# Tuning a minibinder against the copper chaperone PCu(A)C

The target is the copper chaperone PCu(A)C from Sphingobium. The site combines strands, loops and a helical stretch, with hydrophobic side chains lying among charged ones.

Target sequence: MGLDISLARSSLIGVTIGYTLLLHNRGDRPARDIMVRGILGNAGAQQDALLRHFFGGETGMPLHSIVSIAPGETVRMTNELRLAQDEIVPVTMGERSLLVPIAAFDAHYRWGEDEEAPEGTGRTGRAFIVGQEQDPPAERLSPFRLDQGPRQFRRPAARAAAEVPPA

Starting binder, 67 residues: MRKELAELVKDQIEILMDFAEEELSEEEREKFEEFLREKRAKKYFDDDNAEELLVELIQFLASFERN

Modelled complex:
């Protein structure tokens, strides 16, 4: 599972992250009836609970439905995730206000060629830090500044964490 | 899962520390360096303590006064 960020914008209604999610079938059988949920959240004290509830299936937004991914195939899916203005919990330091968002995705699917004879189920989940690529490029992203008024952020990008095993 | 999430948390900590080093005033930086010395002395940088350190860092940064 990979993630590219095409858009990051703050406005009066909140923060919007435009993304392209990449799913690759590394197996030797088709993955079928793929359902993808996602969530956008804040860094901080509630982060651990957020991710546990999300990967536990209690929260998240349905984002994509895919009929089938053949062995070796990669599917690209584009959508947006949002934090409403009242959902934003910024990191503050003096007059500065920062957002260090986490995007997480969870895909559930069935294995096999025959719709009537399933060969088991599968699940793939991953979390990403979202931010800005530095100029000049560096290993780490920069946080989004929220204290400078509405804007479209330059060089939006994501950094992957390790895949989260099924719960 | 704890190891995978610990790496995410460490990256978040480093993002915030890099930003603070770049943006804090001299007065704010003095307080920040004292905070960091205290945390290094207690070895909070281990995998097992990453989530606690992130929360404490965020709380510390929020304590700076607005002007």
């Amino acid at each position: 599972m990979g993630l590219d960020i095409s858009l990051a914008r703050s406005s009066l209604i909140g923060v919007t992250i435009g993304y392209t999610l990449l799913l690759h079938n590394r197996g030797d059988r088709p993955a079928r009836d793929i359902m993808v949920r996602g969530i956008l959240g804040n860094a901080g004290a509630q982060q651990d609970a957020l991710l546990r509830h999300f990967f536990g299936g209690e929260t998240g937004m349905p984002l994509h439905s895919i009929v089938s991914i053949a062995p070796g195939e990669t599917v690209r899916m584009t959508n947006e995730l949002r934090l409403a203005q009242d959902e934003i919990v910024p990191v503050t330091m003096g007059e500065r206000s920062l957002l260090v968002p986490i995007a997480a995705f969870d895909a559930h699917y069935r294995w096999g060629e025959d719709e009537e004879a399933p060969e088991g189920t599968g699940r793939t989940g991953r979390a990403f830090i979202v931010g800005q690529e530095q100029d000049p490029p560096a290993e780490r992203l920069s946080p989004f500044r929220l204290d400078q008024g509405p804007r479209q952020f330059r060089r939006p990008a994501a950094r992957a964490a390790a895949e989260v095993p099924p719960a | 899962m704890r190891k995978e999430l610990a790496e995410l948390v460490k990256d978040q900590i480093e993002i915030l520390m890099d930003f603070a080093e770049e943006e804090l005033s001299e007065e704010e930086r003095e307080k920040f360096e004292e905070f960091l010395r205290e945390k290094r002395a207690k070895k909070y940088f281990d995998d097992d303590n990453a989530e606690e350190l992130l929360v404490e860092l965020i709380q510390f940064l929020a304590s700076f006064e607005r002007n």

Every structure and outcome here is computed, and none has been tested at the bench.

The binder's first helix lays L8, I15 and F19 along target I129, P143 and M93, while its E14 and D18 pair with target R140. Helix 2 offers a salt bridge to target R96, and helix 3 rests against target A45, V91 and M93. Each mutant is made from the best design so far, the incumbent, and compared with it.

## 1. E23->S and F64->Y

The likely effect of these swaps is much weaker predicted binding. Binder E23 has a backbone hydrogen bond with target R96, while F64 only grazes target M93 and G94. The mutant cannot be placed reliably, and those modest contacts do not explain so large a loss.

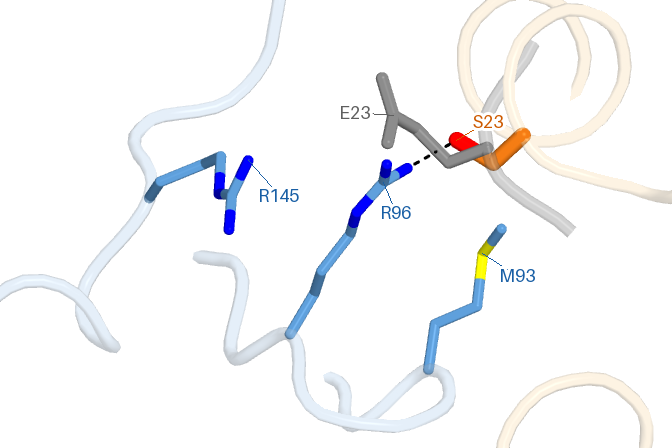
Binder E23->S near target M93, R96 and R145, with the old side chain gray, the new one orange and target residues blue. These views use one predicted model apiece and draw its polar contacts as dashes; the text follows the consensus of the predictions, so the two can differ.

## 2. L54->N and V55->T

The predicted change in binding for this pair is a decrease. Binder position 54 trades a glancing contact with target Q47 for one with G44, and T55 only brushes target A45, where valine sits snugly. Making helix 3 more polar probably costs packing, though either swap could be responsible.

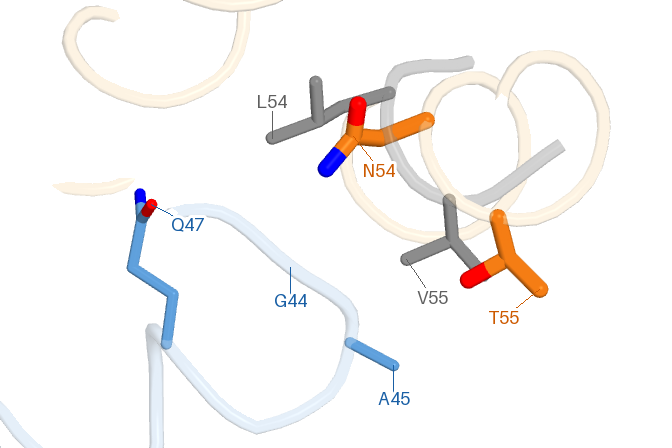
Binder L54->N and V55->T beside target G44, A45 and Q47.

## 3. F19->L and F64->Q

With these swaps, the binder is expected to hold the target far more loosely. No dependable pose emerges. The binder's F19 ring normally nestles among target M93, L98, P143 and R145, a space leucine may fill poorly. That makes it a likelier culprit than the swap at the lightly engaged F64.

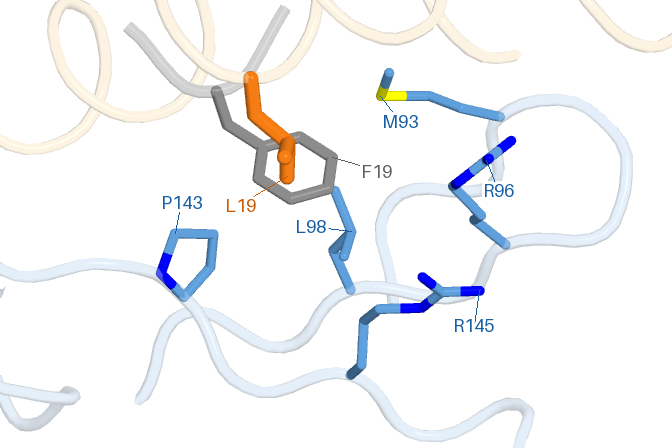
Binder F19->L among target M93, R96, L98, P143 and R145.

## 4. I15->E and L24->Q

Modelled binding gets much weaker with this pair. In the incumbent, I15 lies against target R140, L141 and P143, and L24 against target M93. The mutant's placement is uncertain, but burying polar groups at these hydrophobic contacts is plausibly costly, even with an arginine nearby.

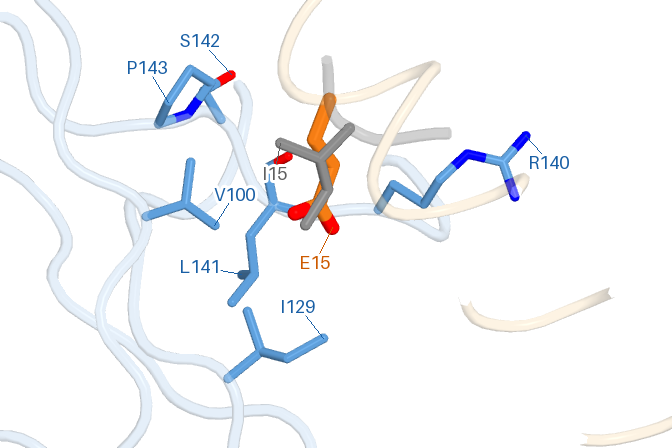
Binder I15->E, laid onto the incumbent's pose, near target V100, I129, R140, L141 and P143.

## 5. I15->V and E56->R

For these swaps, the prediction is a large decrease in binding. Again there is no trustworthy pose. Valine keeps binder position 15 hydrophobic but is a carbon smaller, so the fit near target P143 may be exacting. Binder E56 has no lasting target contact, although reversing its charge could matter indirectly.

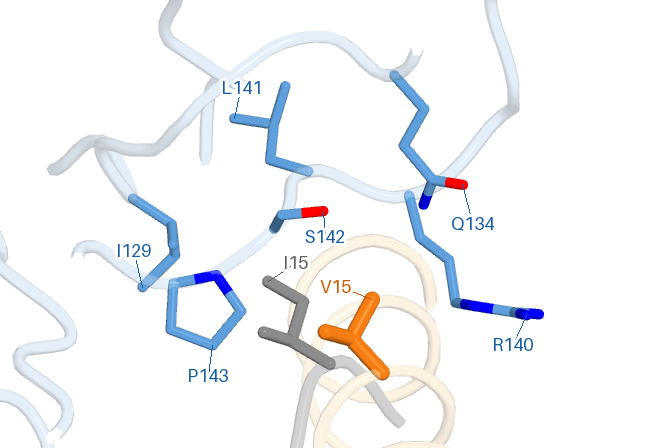
Binder I15->V near target I129, R140, L141 and P143.

## 6. L54->H and V55->L

This mutant is predicted to bind about as well as the incumbent, which stays. Binder H54 skims target A43, G44 and Q47, while L55 settles against target G44 and A45. Alongside mutant 2, this suggests that position 55 accepts extra hydrophobic bulk more readily than a hydroxyl, though position 54 differs too.

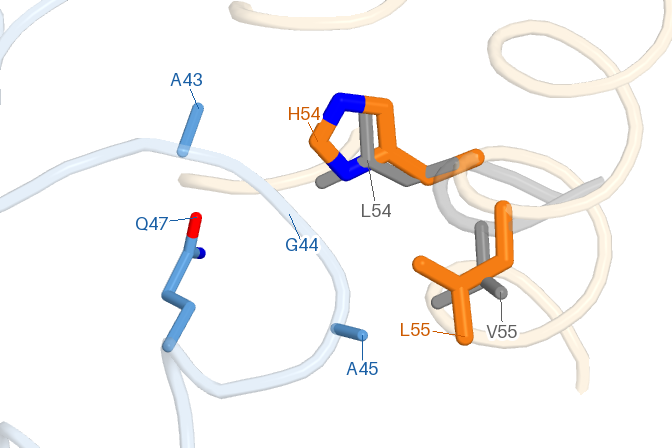
Binder L54->H and V55->L beside target A43, G44, A45 and Q47.

## 7. L8->W and L61->I

The expected effect of this pair is far weaker binding. Binder L8 normally fits against target I129 and A161, and L61 against target M93. Tryptophan may be too large for the first spot, or isoleucine the wrong shape for the second. Without a credible mutant pose, both remain guesses.

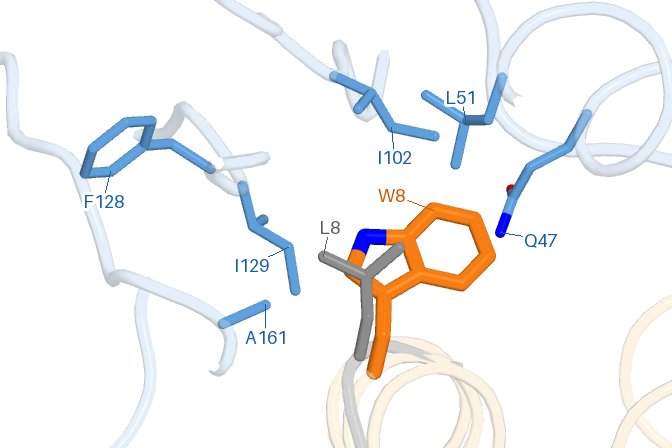
Binder L8->W, laid onto the incumbent's pose, among target Q47, L51, I102, I129 and A161.

## 8. E14->G and E51->S

The computed change in binding here is an increase, and both swaps carry forward. Binder E51 sits close to target D48, acid against acid, whereas S51 hydrogen bonds to it. G14 gives up the binder's salt bridge from that position to target R140. Relieving the repulsion probably outweighs that loss, perhaps because binder D18 also pairs with the arginine.

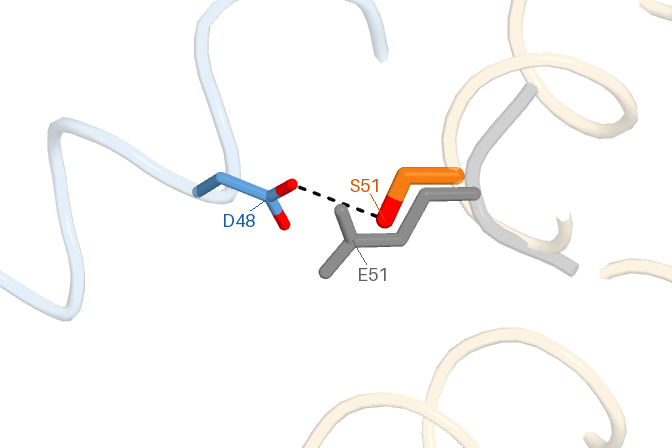
Binder E51->S next to target D48.

## 9. I58->A and E65->Y

Carrying these swaps, the binder is predicted to grip much more loosely. Its A58 still meets target V91, with less bulk, and Y65 loses a faint contact with target G94. Elsewhere, binder E23 and E28 both lose their bonds to target R96. The smaller residue may let the binder shift, but neither swap is tested alone.

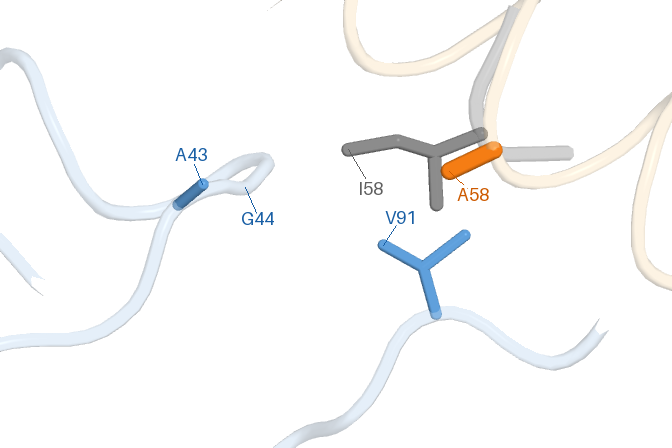
Binder I58->A near target A43, G44 and V91.

## 10. E4->W and V9->A

These swaps make predicted binding stronger, and the mutant becomes the incumbent. Where binder E4 leans only on target A162, tryptophan spreads across L51, F55, A127, A162, V164 and P165 and hydrogen bonds to the A162 backbone. Binder A9 gives up a marginal contact with target Q47. Covering the hydrophobic patch is the likeliest source of the gain.

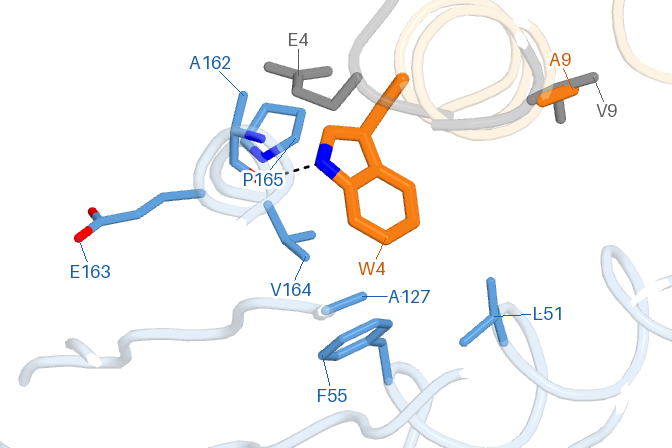
Binder E4->W and V9->A, with target L51, F55, A127, A162, V164 and P165.

## 11. M1->I and R2->Y

The modelled result of this pair is a decrease in binding. Binder M1 now rests on target R52 and F55, contacts that isoleucine fails to keep, while position 2 just grazes R52 either way. Binder W4 also loses its hydrogen bond and some packing, so the altered terminus may unsettle the ring.

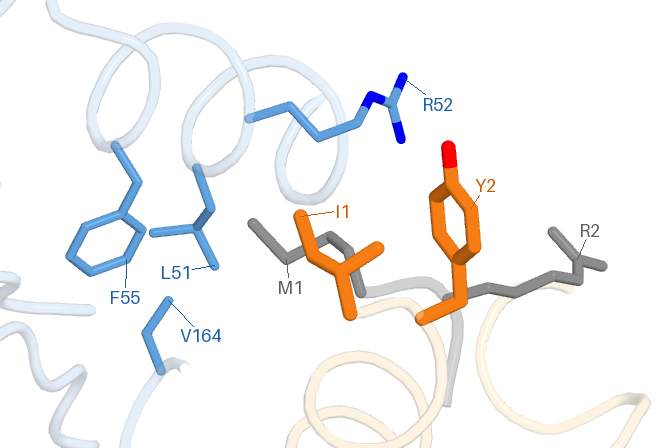
Binder M1->I and R2->Y near target L51, R52, F55 and V164.

## 12. S51->D and R66->L

With this pair, the binder is expected to attach more loosely. Its D51 replaces the hydrogen bond to target D48 with a like-charge encounter, consistent with the reading of mutant 8. Binder L66 touches target G94 and E95, but neighbouring N67 loses its backbone hydrogen bond with E95, which may also contribute.

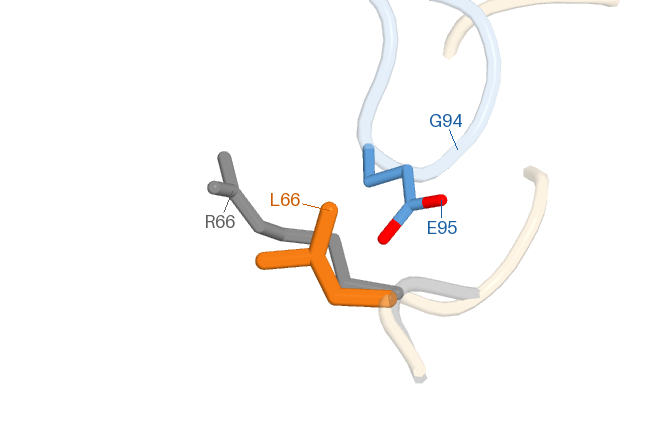
Binder R66->L beside target G94 and E95.

## 13. L5->A and D18->E

The predicted effect of these swaps is stronger binding, and both are kept. Binder E18 retains the salt bridge to target R140, lies along that side chain and adds a hydrogen bond to target Q134. Binder A5 abandons leucine's contacts with target D48, L51 and R52, while binder K3 and E7 gain contacts with target A162. Glutamate's longer reach probably helps, as may a resettling of helix 1.

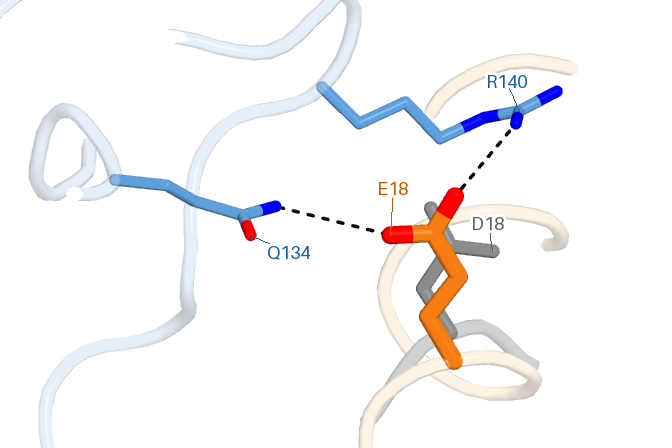
Binder D18->E beside target Q134 and R140.

## 14. W4->E and E18->D

For these two reversions, computed binding shows a large decrease. Binder E4 keeps target A162 and V164 but loses L51 and F55. Binder D18 keeps only the salt bridge to target R140, and D11 loses its own bridge to that residue. This supports the value of binder W4 and E18 without separating their shares.

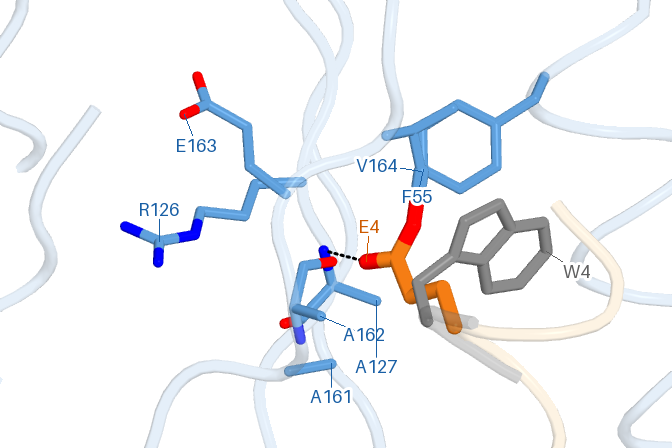
Binder W4->E near target F55, A127, A162 and V164.

## 15. D11->N and F19->V

This mutant is predicted to hold the target far less tightly. Binder N11 still touches target I129 but cannot form the salt bridge to R140. Binder V19 reaches target L98 and P143, losing M93, R96 and R145. Both mutants that shrink F19 fare badly, suggesting that the ring matters, although each carries a second swap.

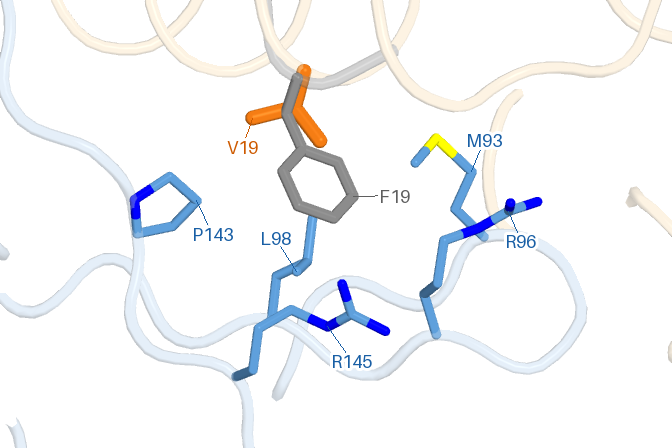
Binder F19->V among target M93, R96, L98, P143 and R145.

## 16. L24->Q and E28->K

Binding is expected to get weaker with these swaps. Binder Q24 loses light contacts with target M93 and R96, and K28 forfeits the salt bridge to R96. Binder E23's backbone hydrogen bond with that arginine also goes. The charge reversal is a plausible cause, though L24->Q also features in the loss in mutant 4.

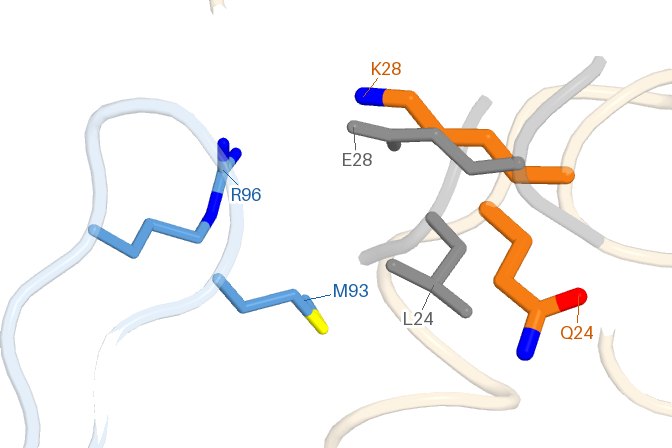
Binder L24->Q and E28->K near target M93 and R96.

## What the predictions favor

The best design is mutant 13, predicted to bind far better than the start, with a confidently modelled interface. It carries E4->W, L5->A, V9->A, E14->G, D18->E and E51->S.

Final sequence: MRKWAAELAKDQIGILMEFAEEELSEEEREKFEEFLREKRAKKYFDDDNASELLVELIQFLASFERN

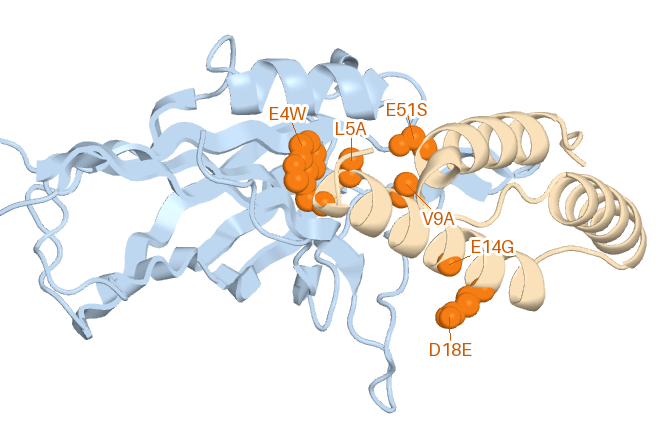
The final complex, with the target pale blue, the binder pale orange and side chains that differ from the start as orange spheres.

Since every mutant pairs two swaps, preferences at single positions are inferences. The predictions favor a hydrophobic stripe along binder helix 1: tryptophan at 4 over target L51, F55 and V164, leucine at 8 against target I129, isoleucine at 15 by target V100 and P143, and phenylalanine at 19 against target M93 and L98. On helix 3, they favor aliphatic side chains at 55, 58 and 61, facing target A45, V91 and M93.

Around that core, they favor binder acids at 11 and 18 for target R140, preferably glutamate at 18, and another at 28 for target R96. At binder position 51, a small neutral hydrogen bonder suits target D48. The changes to avoid in the binder, on these predictions, are shrinking W4, I15, F19 or I58, enlarging L8, making hydrophobic contacts polar, and placing like charges beside target D48 or R96.